The target is an Hsp20/alpha crystallin family protein from Bacillaceae.

Target sequence: MVDFEKLKQWMEVAQKYQAGDFWNQVFDKESARKFMQDMKAEQSEDQVGRPAESMEYPPVDIFMLDSQIVILIEIPGIDKRDIQLKVIGSKLTIKGISRLPFKPETALKNERVYGEFERTIELPEPTDGNPIRARFNHGLLVITYHKKIEPEEFVIIE

Starting binder sequence: SMREMVANQRAISEMMKSSTKDLILIVTDPRILRKLRRLDRDFDRFISYVDASVAAGDPDYERIRRDFERLFKAFLDILLALQ

Predicted complex (target, then binder):
């Protein structure tokens, strides 16, 4: 869905840019910070009252390193025996359960994610049967696999 | 801080990339569409570089600032061409 309100905001920025003095102000350190706060504040006001991004648990990063895909999944405090990984096609699913190590009487502050979680991510490259390695240390799950290298094909022009 | 500045430049670039994708859906001029598609790829490359260099703990802050400024100017120039 096209966000016409944001496009309108950008057009206003572009018109100030055309006026000439804008760039000296925007590119110094403090002006860039203020510009960023003004743009974030407008987005944040539009997003005020949205549920926390709890649907994004656990956090995931995906990198390319040489010819490998490296996936980092951050799950502090979980036992690796409580983690389940599976790959179906081009999707990686992680399931698990984050448990309290004690039974509390009262929650005075509650910001950690507890209980069962499930997240599915789209892999940037198919595994194509290549081995997937997974290691879990210090709350960080590291998953690696080699991407498929496709040979070049010459096309004959008839 | 330099770290905060990079985070701001990345976030602004994400906003510009989102709007670039919106413009690709509505713009009909093929010359402008080519510039928008190139800009979309350049934002992807920039964000990927920033994320990788921050994760490695060795961001090239001057390169990031220079590339951000170039992309920001390119985006605004395209908007002005649409008026």

All structures and binding outcomes described here were computed, and none was measured.

The first step made the mutations M5->A and I12->A in the binder's first helix, and the variant ranked worse than the starting design. I12 had rested against the target's F35 and M36, while M5 only grazed target K29. The variant could not be placed reliably, so its contacts were unknown, but alanine probably left too little side chain to cover that hydrophobic patch.

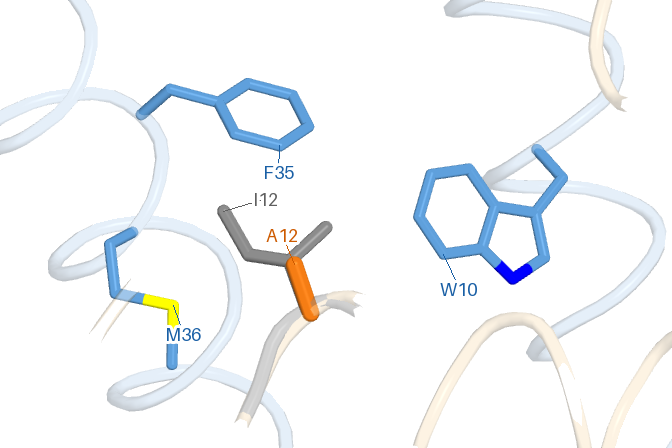
I12->A overlaid on the earlier pose near target W10, F35 and M36, with the old side chain gray, the new one orange and target residues blue. Each close-up shows one of several predicted models, with close polar atoms joined by dashes; the text follows the consensus of the predictions, so the two can differ.

With D22->H in the first helix and F72->L and L80->Y in the third, the design ranked far worse. D22 had hydrogen-bonded to the backbone of target D3, F72 had nestled among target W10, W23, F27 and F35, and L80 had met target A14, Y17 and Q18. No dependable pose emerged, and any of these disturbed sites could have been responsible.

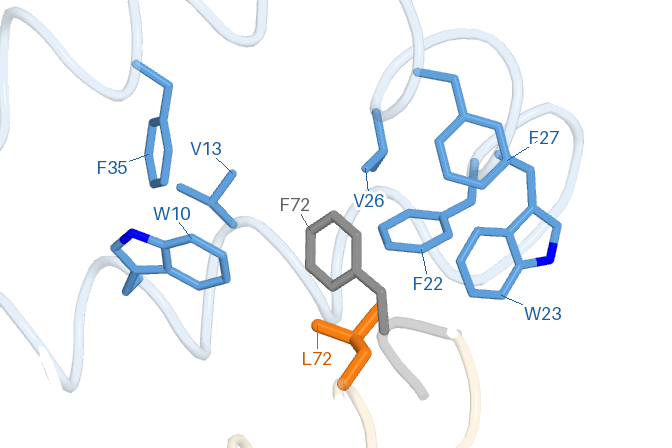
F72->L among target W10, F22, W23, F27 and F35.

The third-helix pair L76->F and L79->W also ranked far worse. Both leucines had lain along one target helix, L76 against V13, A14 and Y17, and L79 against W10, M11 and A14. The new arrangement was unresolved, though large rings may have crowded a surface where the small target A14 let the helices approach closely.

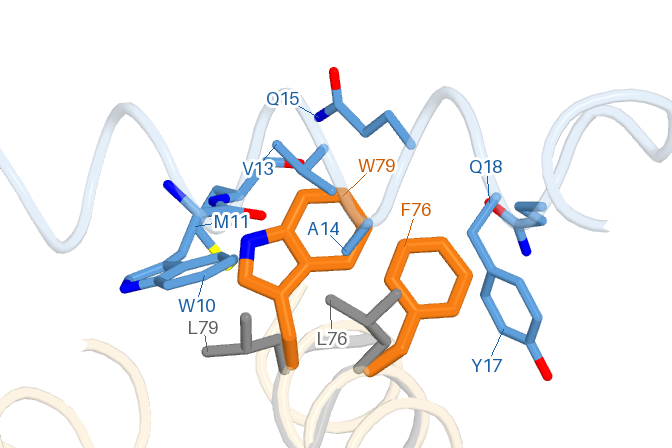
L76->F and L79->W overlaid on the earlier pose beside target W10, M11, A14 and Y17.

Next came F72->V and D77->K, both in the third helix, and the result ranked far worse. Valine has little reach for the aromatic cluster that F72 had occupied, and lysine cannot accept a hydrogen bond as D77 presumably had from target Y17. Without a trustworthy pose, both explanations remained inferences.

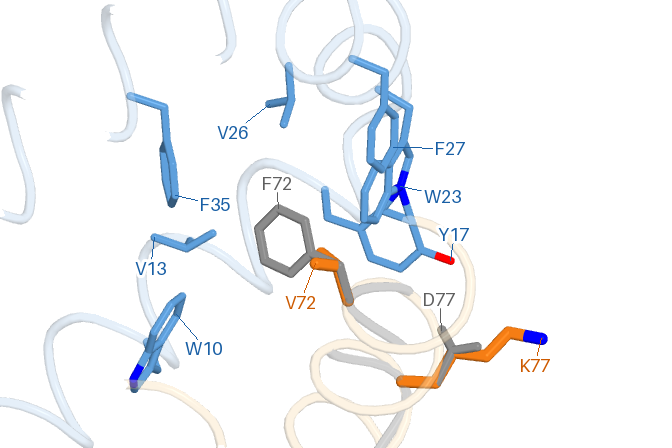
F72->V and D77->K overlaid on the earlier pose near target Y17, W23, F27 and F35.

A step combining M15->L and S19->F in the first helix ranked worse. M15 had leaned on target M36 and M39, and S19 had formed a hydrogen bond with target W10. The variant's placement was uncertain, but phenylalanine offered no hydroxyl for that bond, and leucine is shorter and less pliable than methionine.

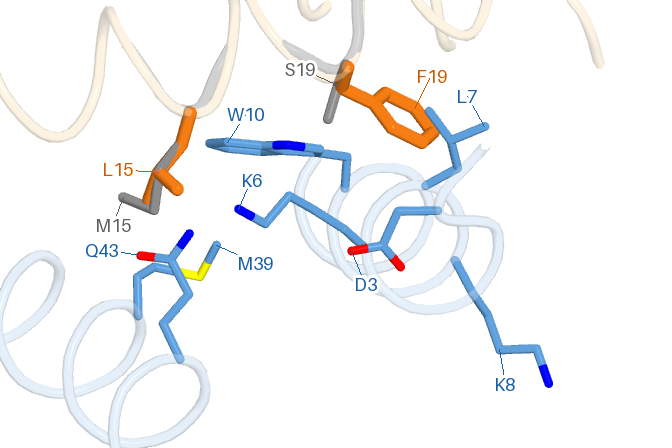
M15->L and S19->F overlaid on the earlier pose near target L7, W10 and M39.

D22->V, L79->W and L80->E together ranked far worse. Valine removed the carboxylate from the binder residue that had bonded to the target's D3 backbone. On the third helix, tryptophan again added bulk, and glutamate put a charge where leucine had covered target A14 and Y17. The prediction gave no firm pose with which to separate these effects.

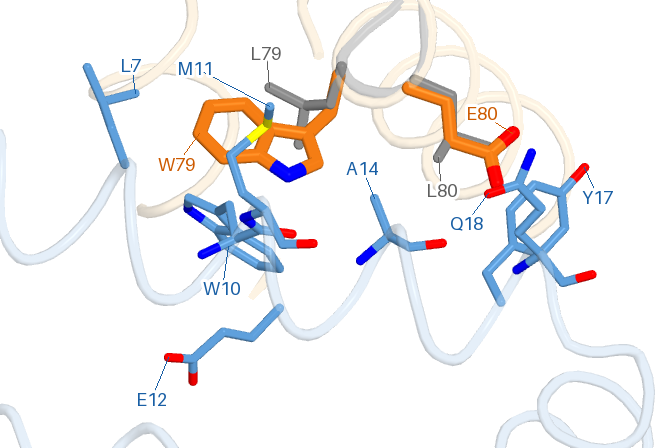
L79->W and L80->E overlaid on the earlier pose along target W10, M11, A14, Y17 and Q18.

The design carrying I12->A, L23->E and L80->K ranked far worse. L23, in the first helix, had touched target L7, so this step shortened one hydrophobic contact residue and made the others charged. No clear binding mode was found, plausibly because charged groups are costly to bury against nonpolar surfaces.

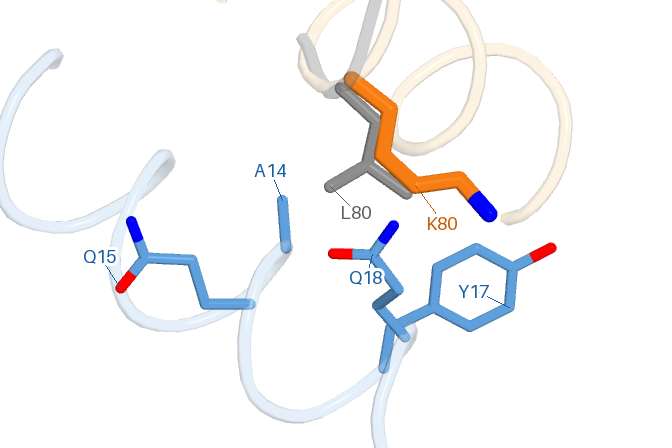
L80->K overlaid on the earlier pose beside target A14, Y17 and Q18.

Mutating the first helix with N8->A and L23->Y gave a variant that ranked far worse. N8 had lain against target M36. Alanine may have covered it less well, and tyrosine may have been too large for the spot beside target L7, but the pose was too uncertain to confirm either.

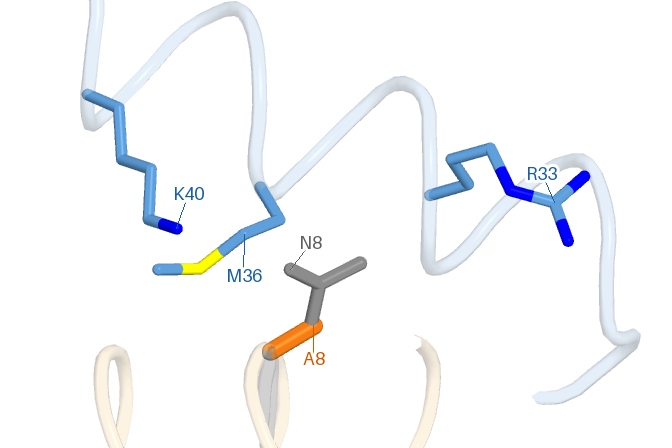
N8->A overlaid on the earlier pose near target R33, M36 and K40.

I12->A, now joined by E69->D and K73->Q in the third helix, ranked worse. E69 had rested on target F27 and K73 on target W23, probably through the hydrocarbon parts of their side chains. Every replacement was shorter, which suggested a loss of reach, although the new contacts could not be established.

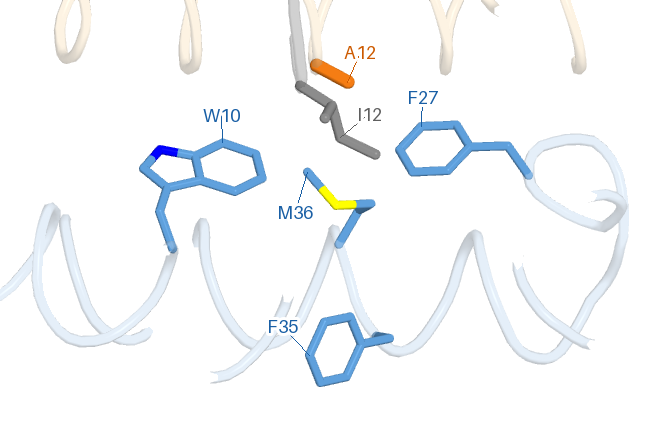
I12->A near target W10, F27, F35 and M36.

The combination of I12->V, M15->N and L79->Y ranked far worse, again without a settled pose. The first two mutations reduced the hydrophobic material facing target F35, M36 and M39. Tyrosine, like tryptophan before it, may have fitted poorly at binder position 79, though neither was tested alone. The starting design remained the parent sequence.

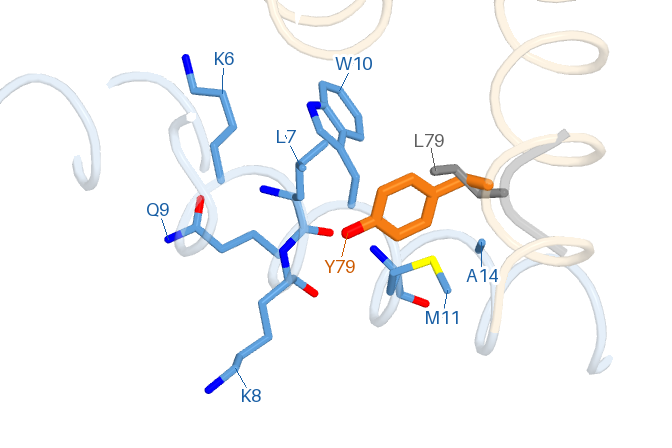
L79->Y overlaid on the earlier pose beside target W10, M11 and A14.

The following step introduced N8->Y and S18->K into the first helix, and it ranked better. Where N8 had met only target M36, Y8 spread across A32, R33 and M36, while K18 merely brushed target D3. Binder M5 gained contact with target F27 and D28, and binder E4 gave up its salt bridge to target R33 and moved against K29. The broad tyrosine ring was the likelier contributor, although it was not isolated. Both mutations entered the parent sequence.

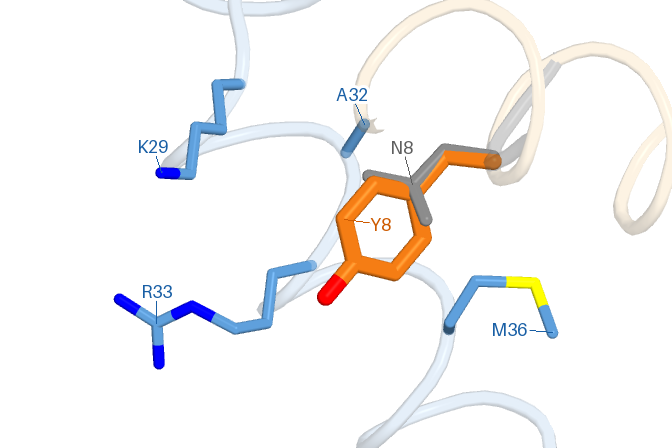
N8->Y near target K29, A32, R33 and M36, with the old binder overlaid on the new pose.

R3->N, A7->K and K18->R, all in the first helix, left the ranking about the same. These binder positions had only fleeting contacts beforehand. Afterwards N3 skimmed target E116, R18 skimmed target Q47, and K7 found no lasting partner, consistent with their lying at the rim of the interface. The parent sequence was kept.

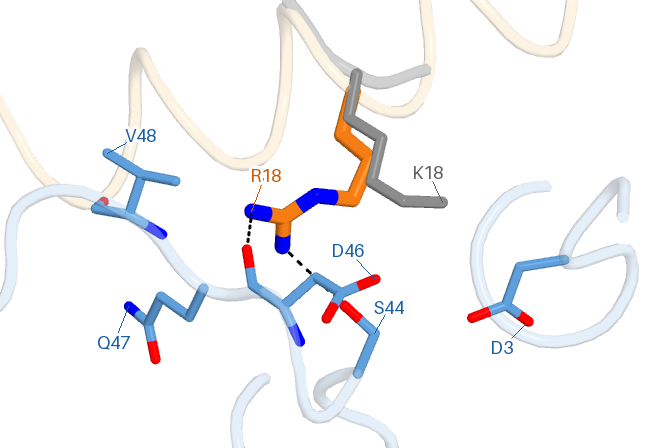
K18->R near target D3, D46 and Q47.

With A11->G in the first helix and E69->K and F72->M in the third, the design ranked better. G11 largely withdrew from target M36, whereas K69 lay across both target F27 and W23. M72 contacted target F22 and W23, replacing the contacts of F72 with W10, F22, F27 and F35. Binder Y8 also gained a hydrogen bond to target R33, and binder R65 reached target F27.

Long, flexible lysine and methionine side chains may have adapted well to the aromatic cluster. That would fit the earlier results with the shorter D69, L72 and V72, though each came with other changes. All three mutations were carried forward.

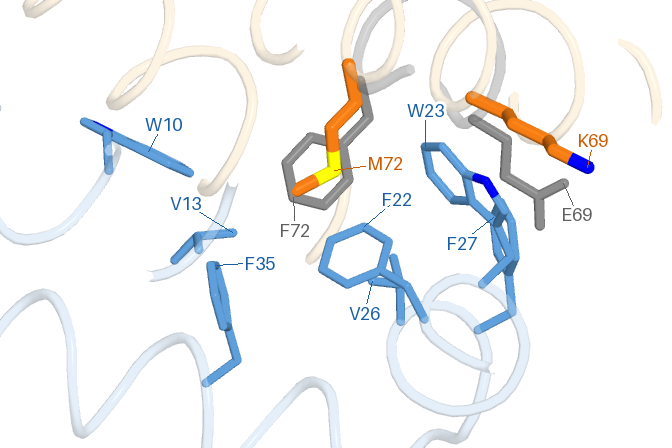
F72->M and E69->K beside target F22, W23, F27 and F35.

The conservative pair K17->R and K73->R ranked worse than this new parent sequence. Binder position 17, in the first helix, had no stable partner either way, and R73 touched target Y17 and W23 just as K73 had. Binder M72 even added a contact with target F35, so the contacts did not explain the decline.

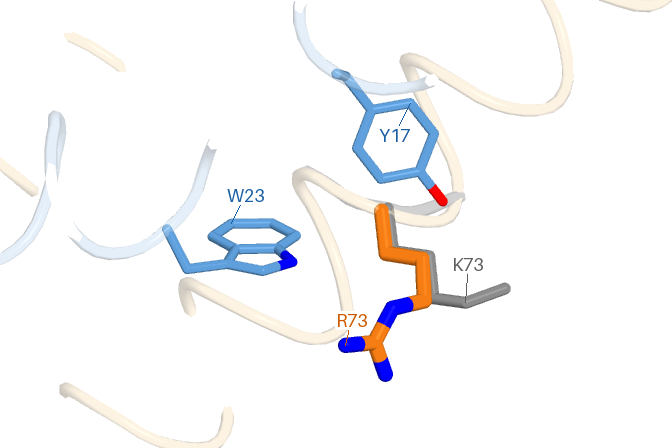
K73->R beside target Y17 and W23.

A52->M in the second helix, together with R65->Y and K73->F in the third, ranked far worse. M52 reached target L100, P104, A107, N110 and Y114, where alanine had made only glancing contact. Y65 stayed on target F27, and F73 added target F22 and F27 to its neighbours. However, binder Y8 lost its hydrogen bond to target R33, and binder M72 left target W23. The added bulk may have disturbed the existing fit, and the wider contact brought no predicted benefit.

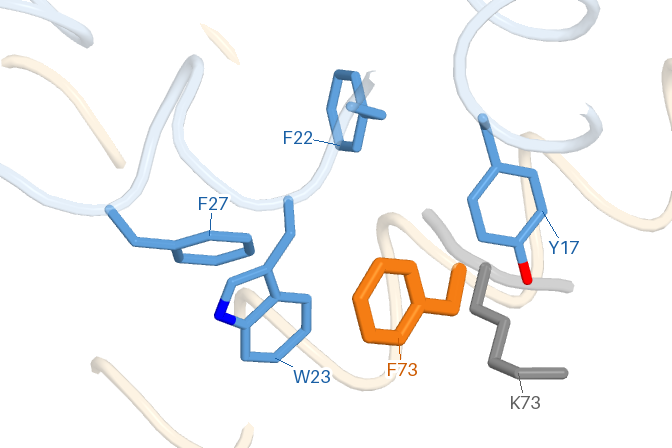
K73->F among target Y17, F22, W23 and F27.

When Y8->D, S48->D and K73->P were made, one in each helix, the variant ranked far worse. The pose shifted, and D8 kept only target R33 from the patch that tyrosine had covered. D48 lost the hydrogen bond that serine had made to the target's A107 backbone, and binder M5 came away from target F27 and K29. P73 still touched target Y17 and W23, but proline lacks a backbone NH and may have distorted the helix. The parent sequence stayed unchanged.

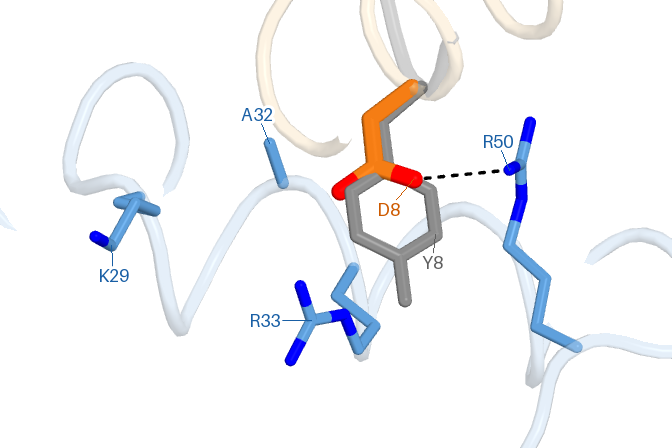
Y8->D near target K29, A32 and R33, with the old binder overlaid on the new pose.

The first-helix mutations E4->Y, Q9->Y and I12->L ranked better and were retained. Y4 traded a salt bridge with target K29 for packing against target R33. Y9 settled on target F27, which glutamine had scarcely reached, and L12 preserved the contacts with target F35 and M36. Binder Y8 left target R33, met F35 and hydrogen-bonded to the V26 backbone, while binder M15 gained target K40. The tyrosines probably improved coverage of this surface, though no single mutation could be credited.

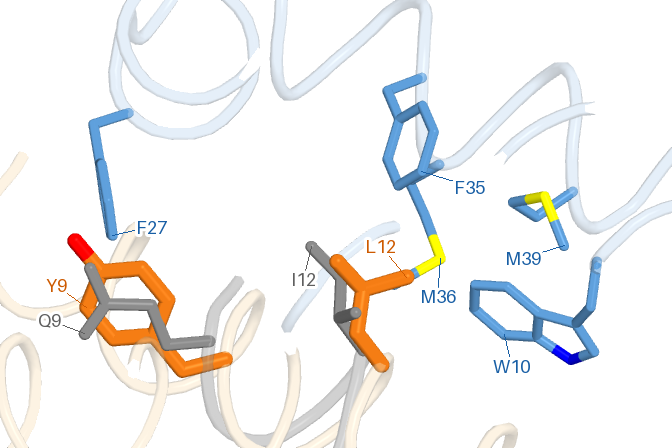
I12->L and Q9->Y near target F27, F35 and M36.

That design was the best overall. It ranked far better than the start and had a confidently predicted interface, combining E4->Y, N8->Y, Q9->Y, A11->G, I12->L, S18->K, E69->K and F72->M.

Final binder sequence: SMRYMVAYYRGLSEMMKKSTKDLILIVTDPRILRKLRRLDRDFDRFISYVDASVAAGDPDYERIRRDFKRLMKAFLDILLALQ

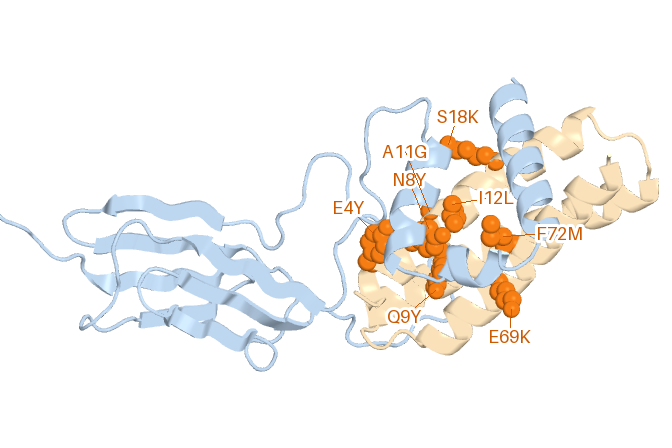
The final complex, with the target pale blue, the binder pale orange and side chains that differ from the start as orange spheres.

Because every step changed several residues, the preferences at individual positions remained tentative. Overall, the predictions favored a binder that covered the target's aromatic and methionine-rich helices with well-fitted side chains. On the binder's first helix, this meant tyrosines at 4, 8 and 9 facing target V26, F27, A32, R33, F35 and M36, supported by leucine at 12, methionine at 15 and leucine at 23. On the third helix, it meant flexible methionine at 72 and lysines at 69 and 73 around target F22, W23 and F27, with leucines at 76, 79 and 80 surrounding target A14.

The favored designs also kept hydrogen bonds from binder S19 to target W10, D22 to the D3 backbone, D77 to Y17 and S48 to the A107 backbone. In the final model, the binder's second helix lay against the target surface around L100, P104 and Y114, and binder D58 formed a salt bridge with target K103, although most of these contacts went untested.

The predictions disfavored variants with small residues at binder positions 8 and 12, short branched ones at 72, aromatic rings at 76, 79 or 80, and charges at 23 or 80. Variants that replaced K73 or the hydrogen-bonding residues also ranked worse, and extra bulk was favored mainly where the first helix appeared to have room for it.